A helical minibinder on a winged helix-turn-helix regulator

The surface that the binder covered on this winged helix-turn-helix transcriptional regulator ran from a helical patch, bearing a glutamine, a proline and a histidine, across to a strand and loop displaying a tryptophan and an isoleucine. Two helices of the 64-residue binder lay against it. Every structure and every gain or loss in binding came from a computer prediction, with nothing measured at the bench.

Target sequence: MISLIGFPLPNPSMIVDGYCNMRVVAVKELPVIRERGVCCELPRVNGDWAEIRAALLKALADPTRLTMVASLWKAAAPICICDFTAGLGLTQPTISHHMAKLKEAGVVQSEKRGIWVYYRLRDKLPTETRKLLSQLID

Starting binder: GGDDDDNDYLKEIILQQMENNDMKLDMLYEQAMAGGDTEEIEREIDILWEQMEQLWEIYDALSD

Folding the sequences together gives this model.
């Protein structure tokens, strides 16, 4: 229904004051409006939630690292460091530094095959990480 | 001046060491691909990669 109001008006018993009292009350209780001198408590989130996700986002917040991850995602196979240096025009130290940051964030892993270092996406990526990468790359 | 200038100087020293290690790695890889791959060459390559990791740890610490 697309009326002049477009959407239903808020249920008065569900109104939350934007400054404090984030509590949602049922019909039996009146909405709590900000009391003088009382600050709102923030909703609780998982203790590690933000830190874990921020670390992942920081690791991906670089054009070079995004390109490297996209290459591994699309290849669906290990890629040699020599292919990254040639394809990106970067030195071995620079590639290894970016890969170390991605490894620390749990996105990639490395393995040796003879004298060469190969990189691939980590086995069993967390579902949310895989979904994020799919959105960014596909 | 101050701490920022000292850190920039130290970072430049570290970057030069990494460049030297990169050149050594290239030479060792060429030797290995030319049919000279030995356990000694593989060990030298491993040592250079370990040193590279340590150099980056120091470099990143100077950036904090």
């Amino acid at each position: 229904m697309i009326s002049l109001i477009g959407f239903p008006l808020p249920n008065p018993s569900m109104i939350v004051d934007g400054y404090c009292n984030m509590r949602v009350v049922a019909v039996k209780e009146l909405p709590v409006i900000r009391e003088r001198g009382v600050c709102c408590e923030l909703p609780r989130v998982n203790g590690d939630w933000a830190e874990i996700r921020a670390a992942l986002l920081k690791a991906l917040a670089d054009p070079t690292r995004l390109t490297m991850v996209a290459s591994l995602w699309k290849a669906a196979a290990p890629i040699c460091i020599c292919d990254f240096t040639a394809g990106l025009g970067l030195t071995q130290p620079t590639i290894s530094h970016h890969m170390a940051k991605l490894k620390e964030a749990g996105v990639v892993q490395s393995e040796k095959r003879g004298i060469w270092v190969y990189y691939r996406l980590r086995d069993k990526l967390p579902t949310e990480t895989r979904k994020l990468l799919s959105q960014l790359i596909d | 001046g101050g701490d920022d200038d000292d850190n920039d100087y130290l970072k430049e020293i570290i970057l030069q060491q990494m460049e030297n290690n990169d050149m050594k790695l290239d030479m060792l890889y060429e030797q290995a691909m030319a049919g000279g791959d030995t356990e000694e060459i593989e060990r030298e390559i491993d040592i250079l990669w370990e040193q590279m990791e340590q150099l980056w740890e120091i470099y990143d610490a100077l950036s904090d």

Every change was made in the binder, and residues numbered above 64 are the target's. Each variant was built on and compared with the best design so far, called the template.

The first variant combined D22N, D26W and E30A in helix 1. Both aspartates had hydrogen-bonded to Q92, D22 also lay against P93, and E30 had no steady contact. It came out far behind in the prediction, with no reliable placement on the target. Altering both partners of Q92 at once may have been too much.

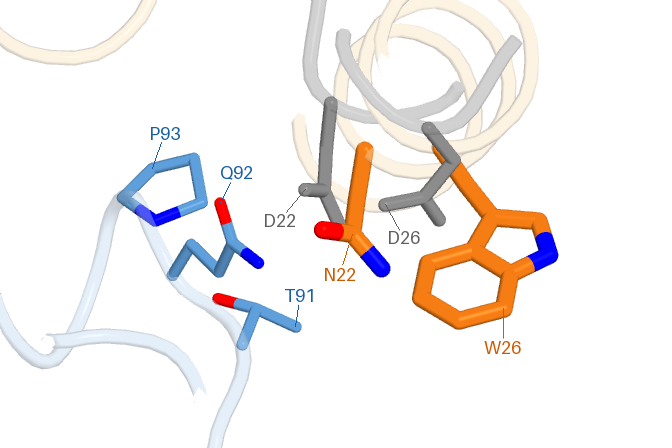
D22N and D26W near the target's T91, Q92 and P93, with old side chains in gray, new ones in orange and target residues in blue. The close-ups each come from a single predicted structure, whose polar contacts are dashed; the description keeps to bonds found in a majority of the models.

The next variant paired D26W, again replacing a hydrogen-bond partner of Q92, with D8V, away from the interface, and M18L, where methionine had grazed P93. The modelled interface improved greatly, and this became the template. W26 packed against Q92 and W116, L18 settled onto P93, and Y29 switched its hydrogen bond from the I115 backbone to Q92. The broad indole ring plausibly helped by covering more surface, though no change was isolated. Suspicion for the earlier loss shifted toward D22N or E30A.

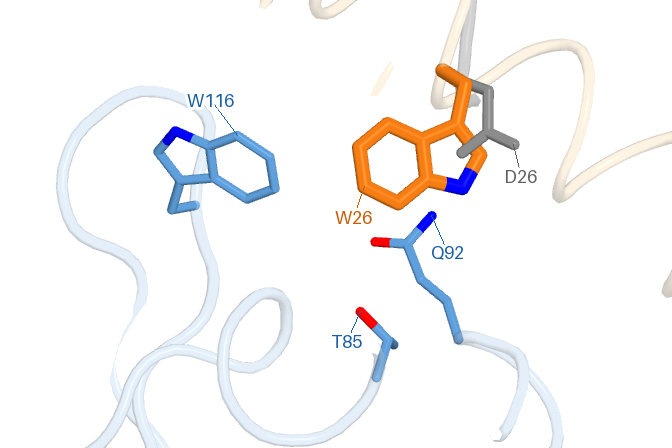
D26W beside the target's T85, Q92 and W116.

Then came Y29F, E42L and D46N. Y29 had bonded to Q92 and lain against I115 and W116, while in helix 2, E42 had met K112 and G114, and D46 had formed a salt bridge with K112. The calculation strongly disfavored the set and found no dependable binding position. Removing a hydroxyl and two negative charges together probably cost too much polar pairing.

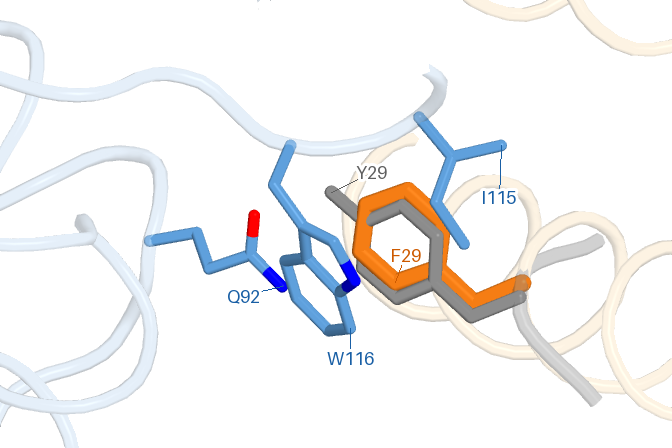
Y29F with the target's Q92, I115 and W116.

K11R, A32G and M52V followed. K11 had made no lasting contact, A32 had rested on I115, and M52 on P93. This variant was predicted to diminish binding. V52 still reached P93, but G32 only brushed I115. Glycine removes a packing methyl group and tends to destabilize helices, making it a reasonable suspect.

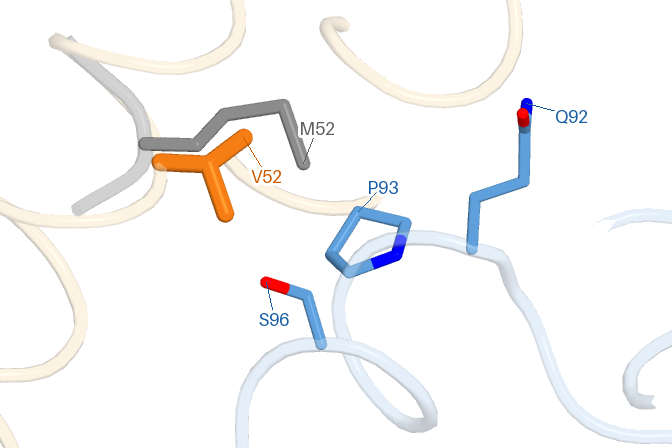
M52V near the target's Q92, P93 and S96.

D60E, alone, lengthened by one carbon the helix 2 side chain that hydrogen-bonded to and packed against H97. The modelled interface deteriorated sharply. Yet E60 kept both interactions and added a salt bridge to K101, so the contacts did not explain the result.

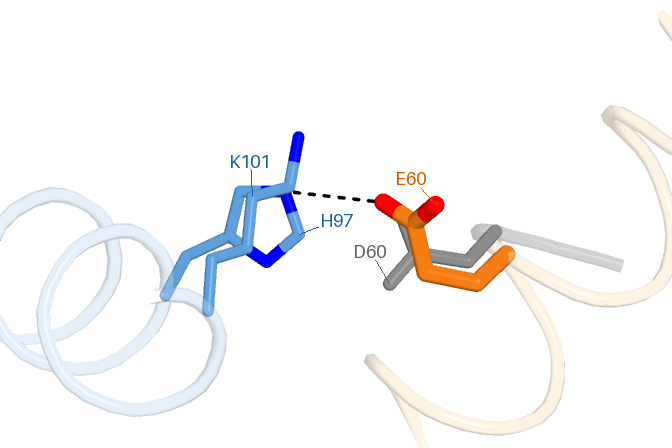
D60E with the target's H97 and K101.

Y29Q, also alone, replaced the tyrosine that bonded to Q92 and lay across I115 and W116. It came out ahead in the prediction and became the template. Q29 kept that packing and hydrogen-bonded to both Q92 and the I115 backbone, where tyrosine had managed one or the other. A flexible amide, able to donate and accept hydrogen bonds, seemed well suited to bridging the two halves of the site. Nearby, L25 gained contact with Q92, and D22 moved its bond to that residue's backbone.

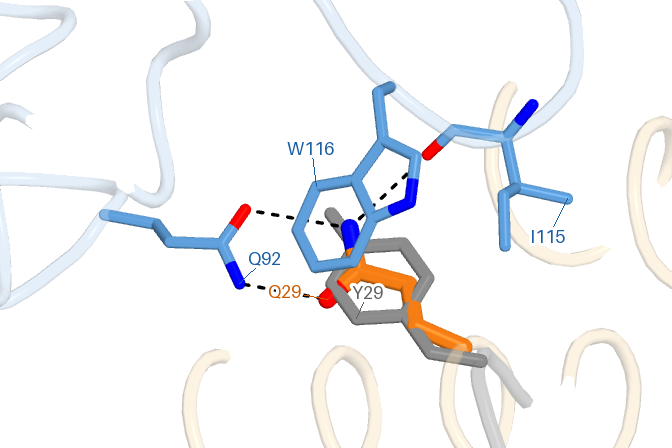
Y29Q among the target's Q92, I115 and W116.

D5P altered a residue at the start of helix 1 with no steady target contact. The prediction was essentially unchanged, and the template stayed. Proline made no contact either, and so near the chain's end it presumably had little helix to disrupt.

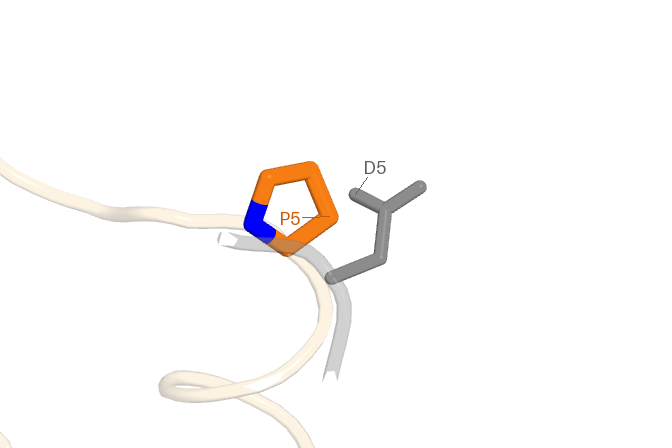
D5P, with no target residue close enough to be drawn.

The next set was L18I, W26Q and Q29Y. L18 had been just skimming P93, W26 had covered T85, Q92 and W116, and Q29 had formed its bridge. These changes were expected to hurt badly. I18 packed on P93, but Q26 held no steady contact and Y29 bonded only to the I115 backbone. Losing the ring and the bridge together was the likely cause.

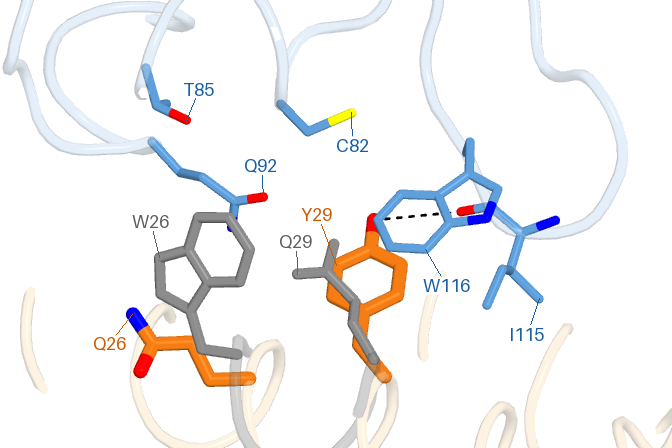
Q29Y and W26Q with the target's C82, T85, Q92, I115 and W116.

L18D put a charge in place of the leucine at the edge of P93. The calculation disfavored it heavily. D18 gained hydrogen bonds to T91 and T94, but farther along, Q29 lost its bond to I115 and E42 left G114. The new bonds may have pulled the binder out of position, or failed to repay the cost of stripping water from a carboxylate.

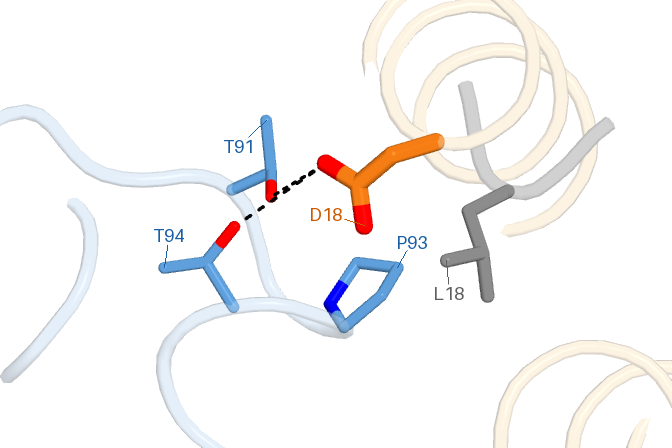
D18, introduced by L18D, with the target's T91, P93 and T94.

L18R, W26F and W49S replaced the leucine by P93, the tryptophan over T85, Q92 and W116, and the helix 2 tryptophan that spanned I81, Q92, S96 and V117. The variant fell far behind, and the prediction could not place it with confidence. Serine could hardly fill the space of an indole, although the other changes may have contributed.

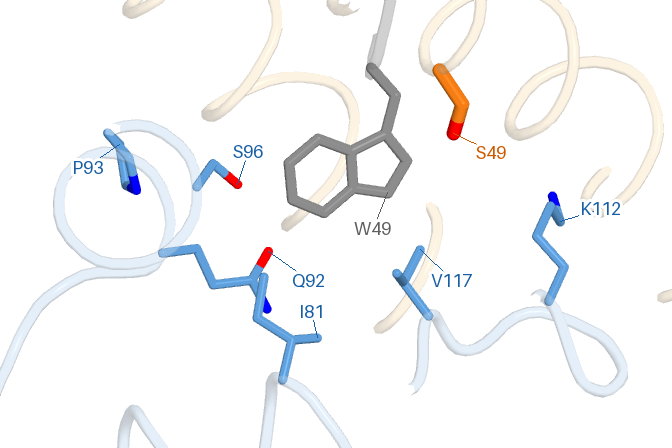
W49S facing the target's I81, Q92, P93, S96, K112 and V117.

M52V then returned, accompanied by Q16A and Q54E. M52 had leaned on P93, while neither glutamine had steadily touched the target. The trio was predicted to boost binding and was carried forward as the template. V52 kept the P93 contact and the other two made none, leaving no clear explanation at the interface. Alanine may have steadied helix 1. The result also suggested that valine had not been the main problem when combined with K11R and A32G.

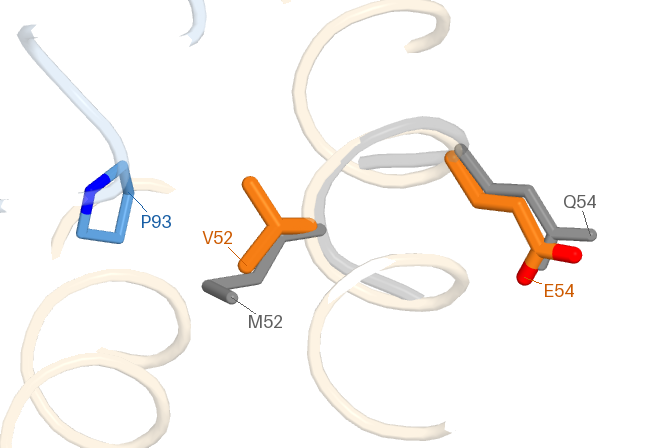
M52V and Q54E, with the target's P93.

L18A, L25W and Q29M changed the leucines resting on P93 and Q92, along with the bridging glutamine. The modelled interface deteriorated greatly. A18 still touched P93 and W25 reached I81 and Q92, but M29 packed without hydrogen bonds, and W26 lost its hold on T85, Q92 and W116. A second bulky ring may have crowded out its neighbor.

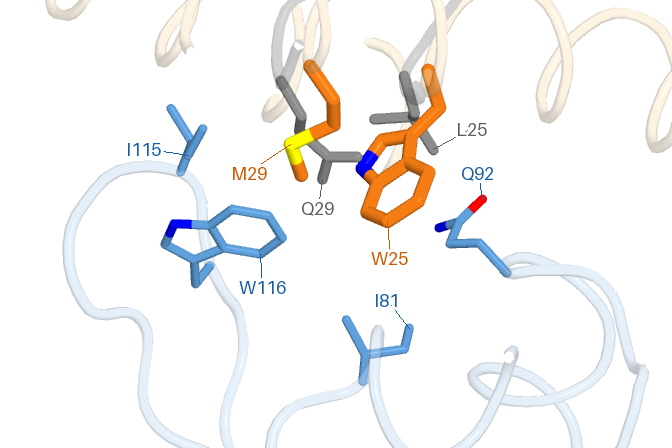
Q29M and L25W near the target's I81, Q92, I115 and W116.

In helix 2, I41A, W56L and D60L were tried together. I41 had grazed I115, W56 had packed on P93 and H97 while bonding to the P93 backbone, and D60 had bonded to H97. The calculation went strongly against this variant. A41 still grazed I115 and both leucines touched H97, but both hydrogen bonds vanished, suggesting that nonpolar contact alone served this end poorly.

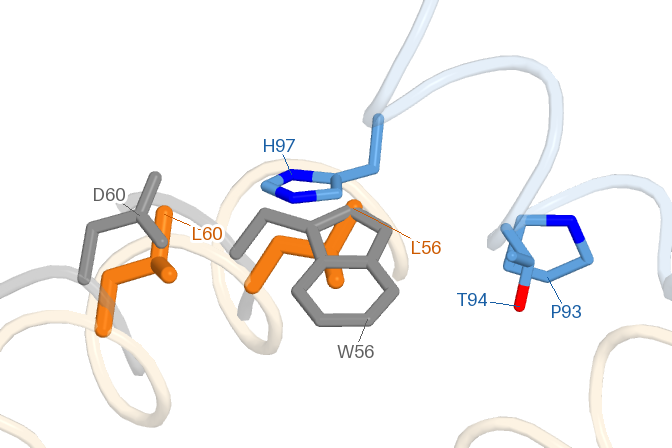
W56L and D60L beside the target's P93, T94 and H97.

A32K, E42K and W56Y replaced residues lying against I115, G114, and P93 and H97, respectively. They were predicted to diminish binding substantially. K32 still met I115, K42 lost contact, and Y56 kept the packing without the backbone bond. Q29 also lost its bond to I115. Besides the missing bonds, added positive charge near the target's K112 may have been unwelcome.

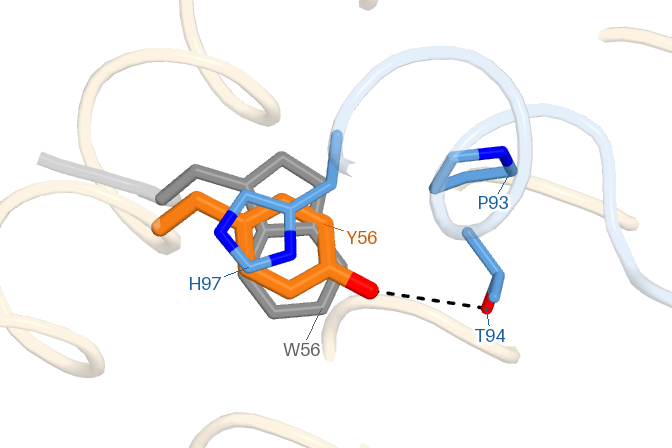
W56Y with the target's P93, T94 and H97.

Next were Q29S, A32D and D37N, affecting the bridging glutamine, the alanine on I115, and a loop aspartate that brushed G114 and I115. This variant came out behind in the prediction. S29 touched only W116, D32 lay against I115, and N37 made no steady contact. Serine was probably too short to bridge, and a carboxylate is a poor partner for isoleucine.

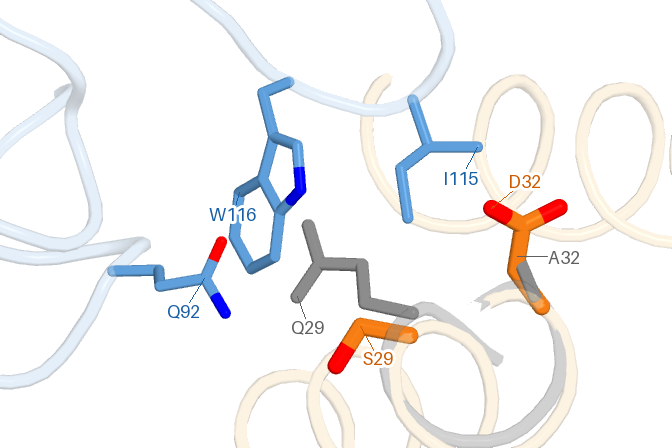
Q29S and A32D near the target's Q92, I115 and W116.

D22T, E42I and W56N altered the aspartate that touched T91 and P93 and bonded to the Q92 backbone, the glutamate on G114, and the tryptophan over P93 and H97. The set was expected to hurt severely, and no trustworthy complex emerged. Both residues flanking P93 had changed, which may have unseated the binder.

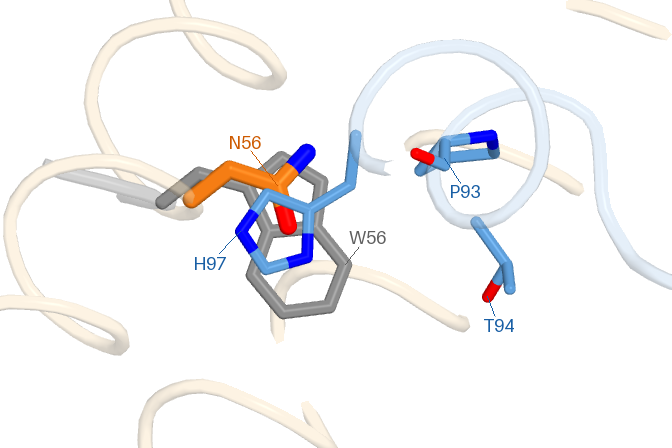
W56N near the target's P93, T94 and H97, with the variant laid onto the earlier design's pose.

D22W, L25A and I45A replaced that same aspartate, the leucine on Q92 and the isoleucine on I115. The calculation strongly disfavored them, again without a settled binding position. Tryptophan may have been too large for position 22, while the alanines would have thinned the packing.

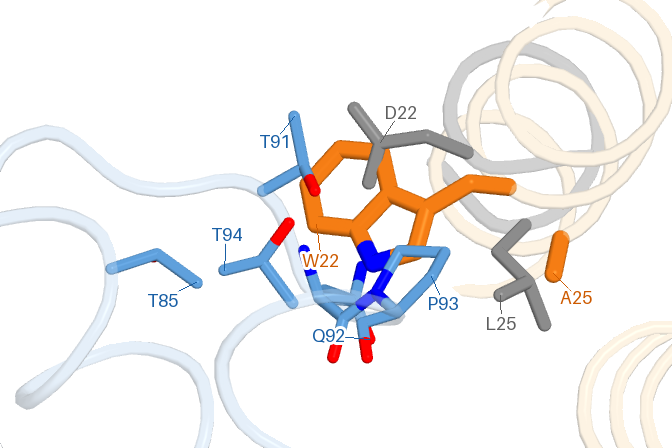
D22W and L25A near the target's T85, T91, Q92, P93 and T94, with the variant laid onto the earlier design's pose.

D60Q swapped the aspartate bonded to H97 for a longer, neutral amide. The modelled interface deteriorated. Q60 touched H97 without a hydrogen bond. Since glutamate had kept the bond and still fared poorly, aspartate's shorter reach may have been what suited this position.

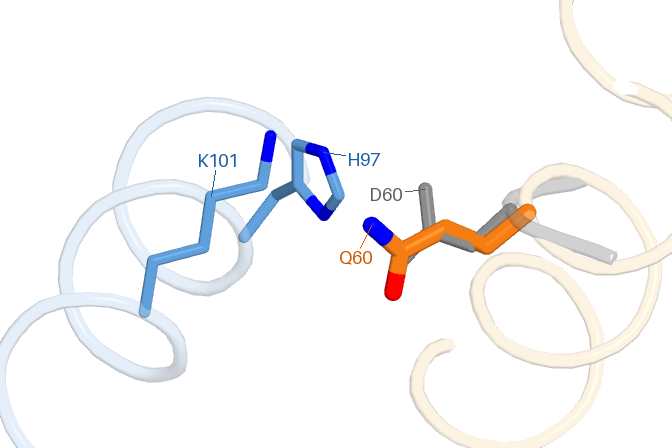
D60Q with the target's H97 and K101.

The best design overall therefore carried D8V, Q16A, M18L, D26W, Y29Q, M52V and Q54E. It came out far ahead of the start in the prediction, with a confidently modelled interface.

Final binder: GGDDDDNVYLKEIILAQLENNDMKLWMLQEQAMAGGDTEEIEREIDILWEQVEELWEIYDALSD

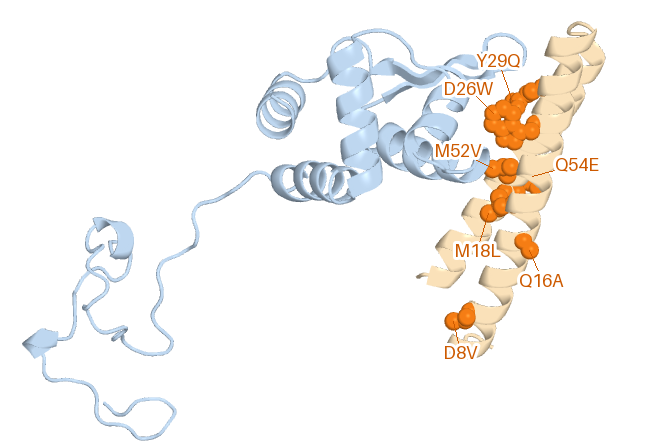
The whole final complex, with the target in pale blue, the binder in pale orange and side chains that differ from the start as orange spheres.

For this target, the predictions favored a binder that surrounded Q92 and P93 while reaching I115 and W116. Single changes gave the clearest guidance: glutamine over tyrosine at binder position 29, bridging Q92 and the I115 backbone; a short aspartate at 60, facing H97; and leucine over aspartate at 18, beside P93.

Combined changes pointed, less certainly, to tryptophans at 26 against T85, Q92 and W116, at 49 across I81, Q92, S96 and V117, and at 56 over P93 and H97. The favored designs also kept nonpolar packing at 25, 32, 45 and 52, aspartate at 22 by the Q92 backbone, and acidic residues at 42 and 46 near K112. The calculations argued against shrinking the tryptophans, crowding position 25, trading hydrogen-bonding groups for nonpolar ones, and assuming that an extra salt bridge or hydrogen bond would help.